This site on a ParB/Sulfiredoxin domain-containing protein from Bacillota poses a problem of mixed charge. Lysines and arginines sit beside aspartates and exposed backbone, and a binder must compensate these polar groups for the water it displaces.

The target sequence is: MRVQQVDIEEIIFIKKDYRKSMYESIKRIGLSFPIKVVIEDGKYYCQDGHKRLSAIMDMKEEEIYFKRRKINIIVMNNGNSRSNDCWRSKNMH

The starting antibody Fv is: VH: EVQLVQSGAEVKKPGSSVKVSCKASGYTFTDYYISWVRQAPGQGLEWMGVISPKSGVTNYAQKFQGRVTITADESTSTAYMELSSLRSEDTAVYYCARSLTSSANVLEYWGQGTLVTVSS VL: NFMLTQPHSVSESPGKTVTISCTRSSGSIGDDYVQWYQQRPGSAPTTVIYEDSNRPSGVPDRFSGSIDSSSNSASLTISGLKTEDEADYYCQSDESISDDIVFGGGTKLTVL

The two are predicted to dock like this:
């Protein structure tokens, strides 16, 4: 596994509500662990870290956002490829 | 108002697959998440996964990863859950549930449930 | 990667008050919101409490939810018990890291 950095706008994720303490922690010190994603058709699909991404996206109107929007990711391709099955089923023409 | 109507009961053999449908009405289908939850006879609720009908992104419970596929068809306002390699332990009532808000945490509107029986 | 533990059953007389506990095995109960669902026999679940203490429209105010950090638990309290409150009750939260939804094991409430 390798760590990369991508912009949060390139990551597709599920919106989750979170408590203020998570927001303040990420705002203060950033993410402690990379976000797990899979790649499909040149897009990053979040596999783990939906709440953390939701919190960062809610910083969009704050100056800290330009620092926090760069996301460290780990690309998963070993049996944890959840979007392959679902995505191909939805996109088959 | 908000309604989730599921497909009818099914009897399946071990090793086969089942696909349950969940037709949504009374709201804008792409604004909310759909989760799937099952309940074996006499047992508790077990979350299987969630889909964003807008983007198609899914989050599956680890227990079902590799066996479950959740999809959504925006044109028919219908979500689907397919469970493969069925075993007798998969005998359960399967529910779809819509999120309360535009966030996926809280399940508010539940379908009527679909009984899937897996027997030889 | 936590569990939510509920008592298997509770019982109480009509007009009395019952409290159903929901204890989180790891991490803080205060990290993630707690919901409560009621399921009557043969029916789909319905939401009675969301985000720790809020009631959806139509749920009587005799249903209340609370969080206790010292015992690392959530509680559903039902006052003025009625026979129609006899049901299974589930707490629910979600994993902080995996974002998986987690249900408690369920509690059967009997109104004697």
């Amino acid at each position: 596994m390798r760590v990369q950095q991508v912009d949060i706008e390139e990551i597709i994720f599920i919106k989750k509500d979170y408590r203020k303490s998570m927001y303040e922690s990420i705002k203060r010190i950033g993410l402690s662990f990379p976000i797990k994603v899979v790649i499909e058709d040149g897009k990053y699909y979040c596999q783990d870290g939906h709440k953390r991404l939701s919190a960062i996206m809610d910083m969009k109107e704050e100056e800290i956002y330009f620092k926090r929007r760069k996301i460290n990711i780990i690309v998963m391709n070993n049996g944890n490829s959840r979007s392959n099955d679902c995505w191909r089923s939805k996109n088959m023409h | 108002e908000v309604q989730l109507v599921q497909s009818g009961a099914e009897v399946k053999k071990p090793g086969s697959s089942v696909k349950v449908s969940c037709k949504a009405s009374g709201y804008t289908f792409t604004d909310y998440y759909i989760s799937w939850v099952r309940q074996a006879p006499g047992q508790g609720l077990e979350w299987m996964g969630v889909i964003s009908p807008k983007s198609g992104v899914t989050n599956y419970a680890q227990k079902f990863q590799g066996r479950v596929t959740i999809t959504a068809d925006e044109s028919t306002s219908t979500a689907y859950m397919e469970l493969s390699s069925l075993r007798s332990e998969d005998t359960a009532v399967y529910y779809c549930a819509r999120s309360l808000t535009s966030s996926a945490n809280v399940l508010e509107y539940w379908g009527q449930g679909t009984l899937v029986t897996v027997s030889s | 990667n936590f569990m939510l533990t509920q008592p298997h059953s509770v019982s109480e007389s009509p007009g009395k008050t019952v409290t159903i506990s929901c204890t989180r095995s790891s991490g803080s109960i205060g990290d993630d919101y707690v919901q409560w669902y009621q399921q009557r026999p043969g029916s789909a679940p319905t939401t009675v409490i969301y985000e720790d203490s809020n009631r959806p429209s139509g749920v009587p105010d005799r249903f209340s939810g609370s969080i206790d950090s010292s015992s690392n638990s959530a509680s559903l309290t039902i006052s003025g018990l009625k026979t129609e409150d006899e049901a299974d009750y589930y707490c629910q939260s979600d994993e902080s890291i995996s974002d998986d939804i987690v249900f408690g094991g369920g509690t059967k409430l009997t109104v004697l």

All structures and outcomes here are computed, not measured by experiment. Numbering runs sequentially along each chain, not by an antibody scheme. Binder residues are marked heavy-chain or light-chain; the rest belong to the target. The parent sequence is the best design so far.

## Mutant 1

Light-chain S96I+D99K alters CDR-L3, where the serine grazes M22 and K51 and the aspartate hydrogen-bonds to the backbone of G49, H50 and K51. If these replacements are made, binding is likely to be far poorer. No reliable pose emerges. Backbone amides at a helix start suit a carboxylate, so lysine is the likelier culprit.

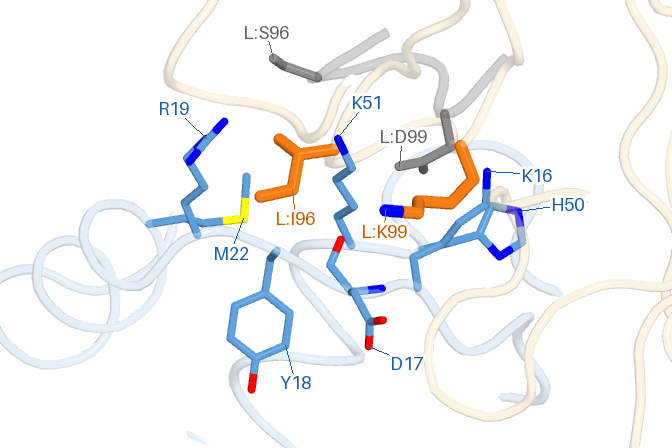
Light-chain S96I+D99K is overlaid near K16, H50 and K51, with old side chains gray, new ones orange and target residues blue. Throughout, dashed lines are the polar contacts of just the one model drawn; some don't hold up in repeat predictions, and the text doesn't count them.

## Mutant 2

Light-chain S96N+S98T changes that same serine and another whose backbone bonds to D48. This pair yields a tighter predicted binder and becomes the parent sequence. The pose shifts, the threonine rests against W87, and the asparagine finds no lasting partner. The added methyl group may help packing.

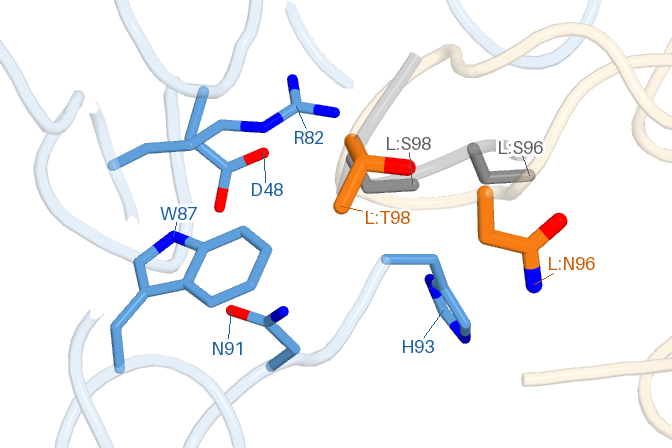
Light-chain S96N+S98T is shown with D48, R82 and W87.

## Mutant 3

Heavy-chain A104S accompanies light-chain I97Q+D100S. The alanine pairs backbone to backbone with K15, the isoleucine contacts M92, and the aspartate forms a salt bridge with R82. For predicted binding, the combination is severely detrimental. The complex cannot be placed with confidence, and any of the three could be responsible.

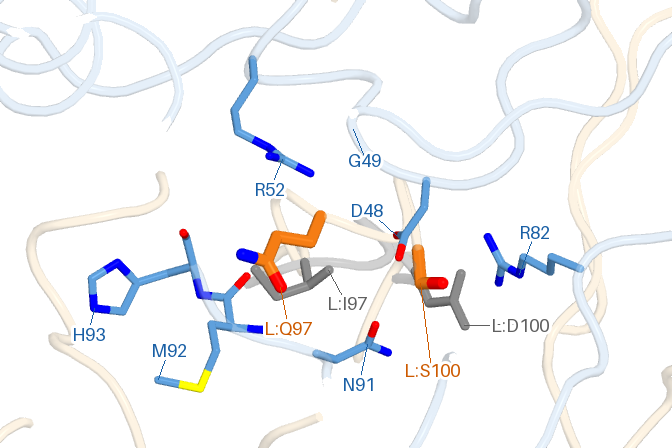
Light-chain I97Q+D100S is overlaid near R52, R82 and M92.

## Mutant 4

Light-chain G30P+N96L+D100L replaces a glycine whose backbone bonds to R19, the unengaged asparagine, and the aspartate paired with R82. This variant is expected to be a much weaker binder. No dependable pose results; proline may distort CDR-L1, and leucine cannot keep the salt bridge.

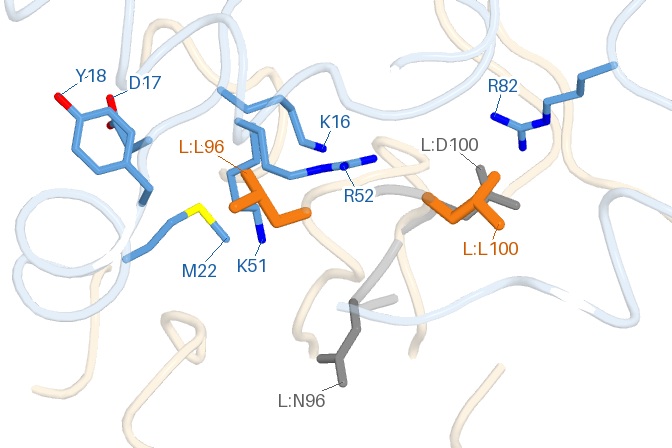
Light-chain N96L+D100L is overlaid near M22, K51 and R82.

## Mutant 5

Light-chain G30Y+T98A changes the glycine bonded to R19 and the threonine against W87. With both made, the binder is predicted to grip more loosely than the parent sequence. The tyrosine keeps the R19 bond, and the alanine backbone reaches R82. Lost packing, against W87 and between light-chain D94 and K51, may outweigh gains elsewhere.

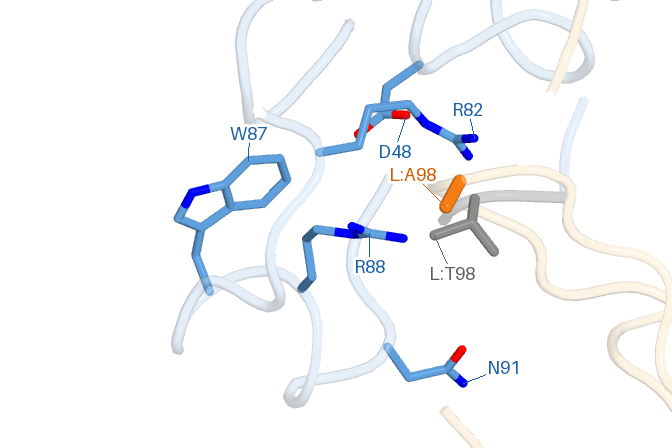
Light-chain T98A is shown with D48, R82 and W87.

## Mutant 6

Heavy-chain N105R comes with light-chain T98V. The CDR-H3 asparagine lies along K16 and D17, bonding to the latter's backbone, while the threonine contacts W87. Engineered into the parent sequence, they greatly loosen predicted binding, leaving no trustworthy pose. Arginine may be too long, and too positive, beside K16.

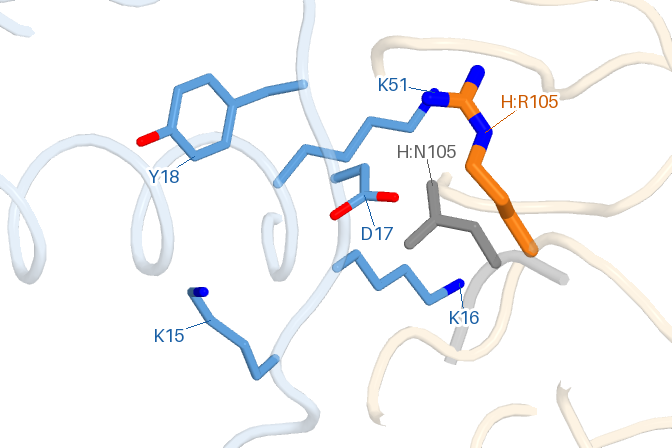
Heavy-chain N105R is shown with K15, K16 and D17.

## Mutant 7

Heavy-chain T101K+N105G replaces a threonine that brushes D17 and the asparagine bonded to it. Binding is likely to be much poorer. In a shifted pose, the lysine has no steady partner, the glycine only skims K16, and the asparagine's hydrogen bond is gone, plausibly a substantial cost.

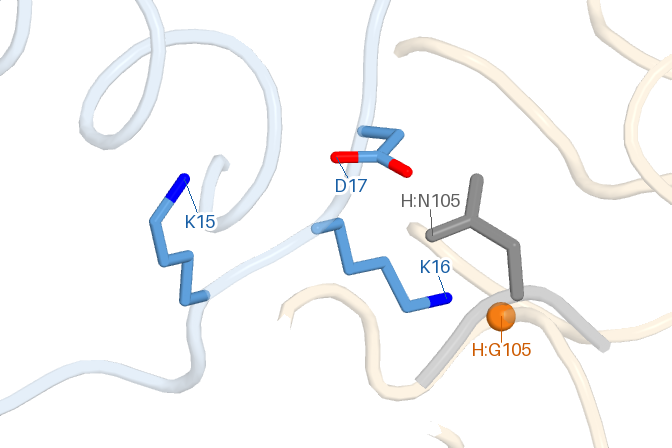
Heavy-chain N105G appears beside K15, K16 and D17.

## Mutant 8

Heavy-chain T101R+S102Y+N105Y changes two residues that lightly touch D17 and K15, respectively, plus the same asparagine. The trio yields a far looser predicted binder with no credible pose. Three bulky side chains may keep CDR-H3 from approaching the target backbone.

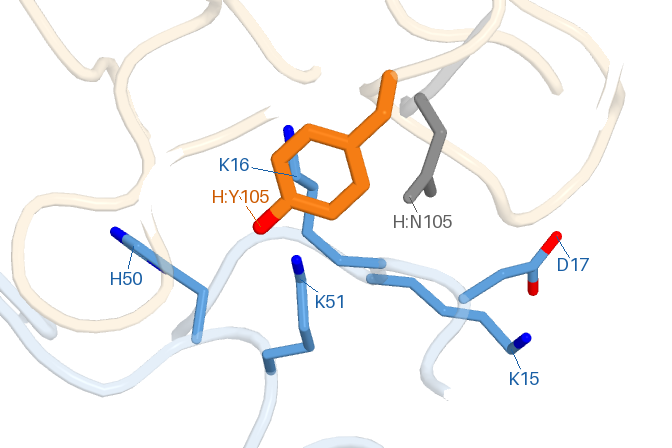
Heavy-chain N105Y is overlaid near K15, K16 and D17.

## Mutant 9

Light-chain D52W+D99T replaces two aspartates, the first paired with R19 and the second bonded to the H50 and K51 backbone. As far as modelled binding goes, this is highly detrimental. No pose is convincing, probably because neither new residue can substitute for a carboxylate.

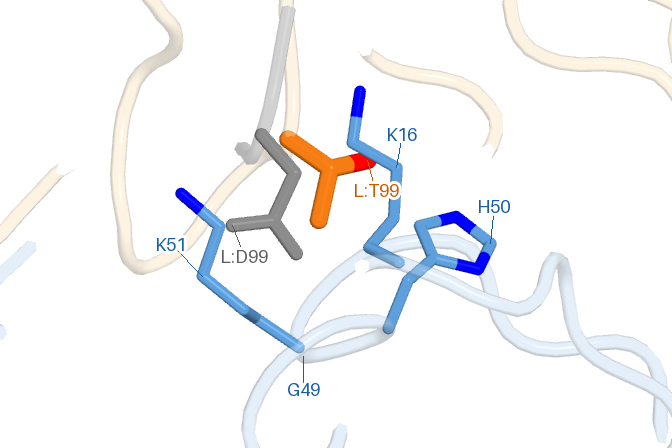
Light-chain D99T is overlaid near K16, G49, H50 and K51.

## Mutant 10

Heavy-chain S55Y+T101K+V106I involves three marginal positions: the serine grazes I12, the threonine grazes D17, and the valine has no stable contact. This variant is a stronger predicted binder and becomes the parent sequence. As the pose shifts, the tyrosine packs against I12, the isoleucine meets D17, and heavy-chain N59 bonds to K16, although heavy-chain S103 loses contacts. Added packing probably helps. The lysine is tolerated here, which points toward the glycine as the problem in mutant 7.

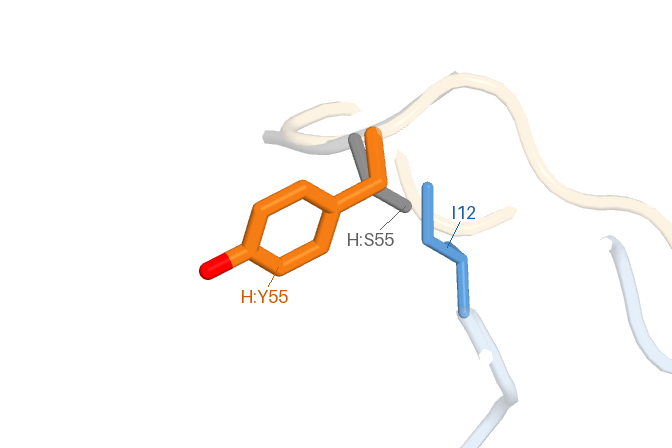
Heavy-chain S55Y is shown beside I12.

## Mutant 11

Heavy-chain S103D joins light-chain I97S. The serine skims K15 through D17, and the isoleucine now rests on F33. Once both are replaced, the binder is expected to grip far more loosely. The pose moves, F33 packing disappears, and heavy-chain N105 releases D17. The new aspartate bonds to the D17 backbone, but the neighbouring carboxylates probably repel.

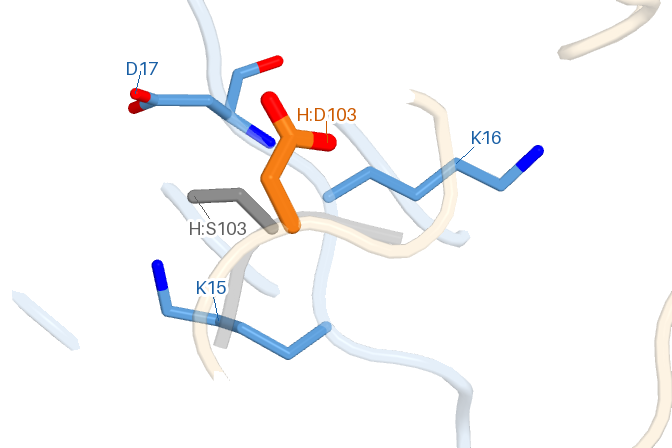
Heavy-chain S103D is shown with K15, K16 and D17.

## Mutant 12

Heavy-chain Y33F+N105W and light-chain D99S replace side chains bonded to the target backbone at K15, D17 and G49 through K51, respectively. Together they sharply loosen predicted binding. No reliable pose remains, consistent with disturbing three anchors at once.

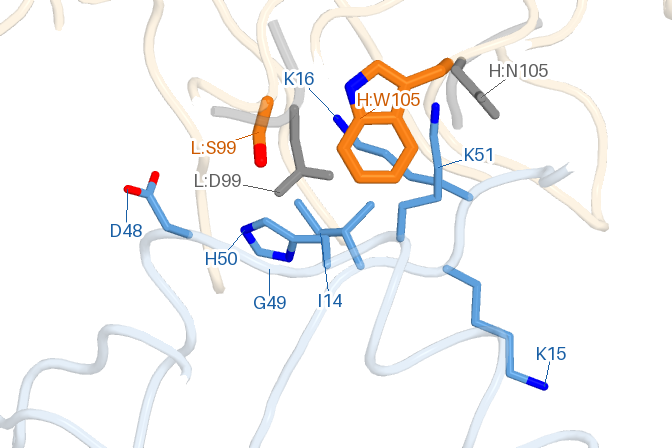
Light-chain D99S and heavy-chain N105W are overlaid near K15, K16, H50 and K51.

## Mutant 13

Heavy-chain S102E+S103D comes with light-chain I97K. The first serine contacts K15, the second skims K15 through D17, and the isoleucine meets F33. With these replacements, binding is likely to be far poorer. The glutamate gains a salt bridge to K15, but the aspartate again crowds D17 and the lysine abandons F33. As in mutant 11, repulsion and lost packing cannot be separated.

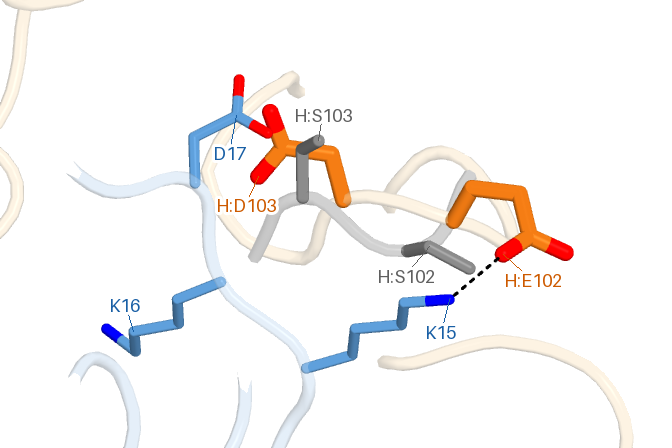
Heavy-chain S102E+S103D is shown with K15, K16 and D17.

## Mutant 14

Heavy-chain Y33F+T58W changes a tyrosine that lies against I14 and K15, bonding to the K15 backbone, and a threonine grazing I14, C46 and H50. The pair yields a much looser predicted binder. Phenylalanine keeps the packing without the bond, tryptophan reaches S83, and heavy-chain Y55 leaves I12. Either the missing hydroxyl or the added bulk could account for this.

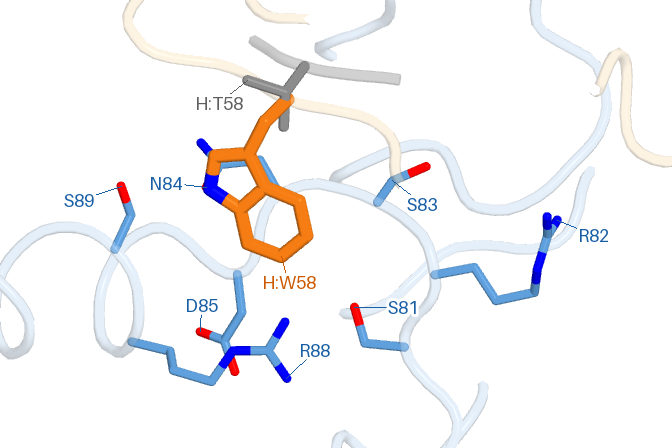
Heavy-chain T58W is shown near R82, S83 and N84.

## Mutant 15

Heavy-chain L100P and light-chain N96Q replace a leucine without steady contacts and an asparagine now against M22. For predicted binding this is beneficial, and the mutant becomes the parent sequence. Glutamine keeps M22, while proline has no lasting target contact. Heavy-chain S103 gains hydrogen bonds to D17 as heavy-chain N105 and I106 lose packing there, so proline may act by reshaping CDR-H3.

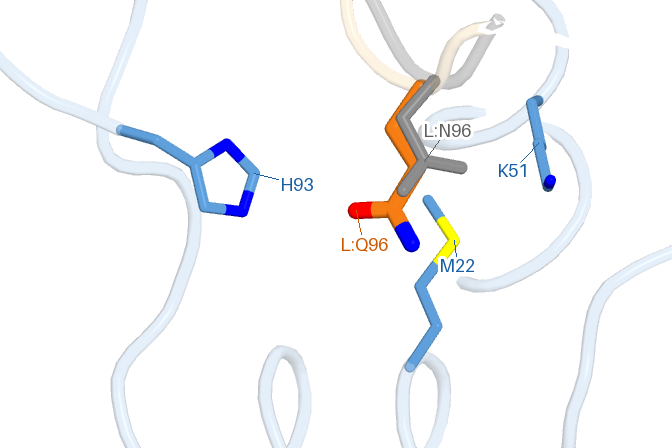
Light-chain N96Q is shown with M22, K51 and H93.

## Mutant 16

Heavy-chain Y55F and light-chain D31W replace the tyrosine on I12 and an aspartate that brushes R19. This variant is predicted to be about equally effective, and the parent sequence stays. Phenylalanine still covers I12 and tryptophan hardly engages R19, suggesting that this tyrosine's hydroxyl is dispensable.

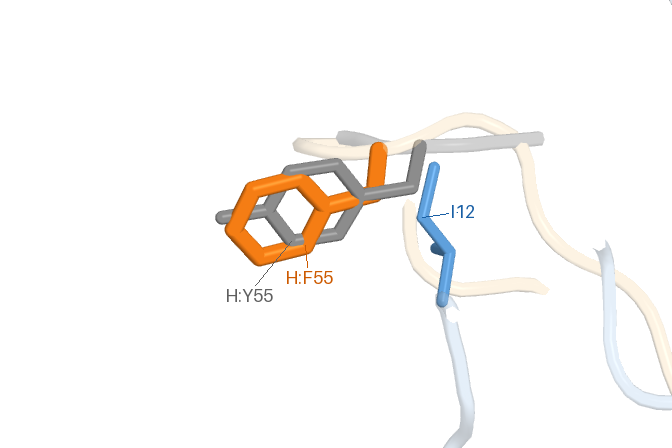
Heavy-chain Y55F is shown beside I12.

## What the target wants

The best design is mutant 15, carrying heavy-chain S55Y+L100P+T101K+V106I and light-chain S96Q+S98T. It is predicted to bind far better than the start.

Its sequence is: VH: EVQLVQSGAEVKKPGSSVKVSCKASGYTFTDYYISWVRQAPGQGLEWMGVISPKYGVTNYAQKFQGRVTITADESTSTAYMELSSLRSEDTAVYYCARSPKSSANILEYWGQGTLVTVSS VL: NFMLTQPHSVSESPGKTVTISCTRSSGSIGDDYVQWYQQRPGSAPTTVIYEDSNRPSGVPDRFSGSIDSSSNSASLTISGLKTEDEADYYCQSDEQITDDIVFGGGTKLTVL

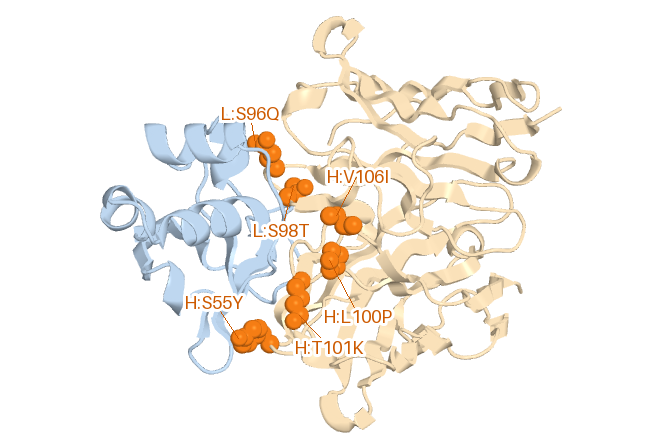
The final complex shows the target in pale blue, the binder in pale orange, and side chains differing from the start as orange spheres.

The predictions favor a polar core that engages the target backbone: tyrosine at heavy-chain 33 for K15, asparagine at heavy-chain 105 for D17, and aspartate at light-chain 99 for G49 through K51. Light-chain D32, D52 and D94 supply salt bridges to K51 and R19. Around this core, they favor an aromatic ring at heavy-chain 55 against I12, and hydrophobic side chains at heavy-chain 57 against I12 through I14 and at light-chain 97 against F33.

They disfavor a carboxylate at heavy-chain 103 beside D17, bulky residues or glycine at heavy-chain 105, and loss of light-chain D99 or D100. Since every mutant combines replacements, these preferences for single positions remain inferences.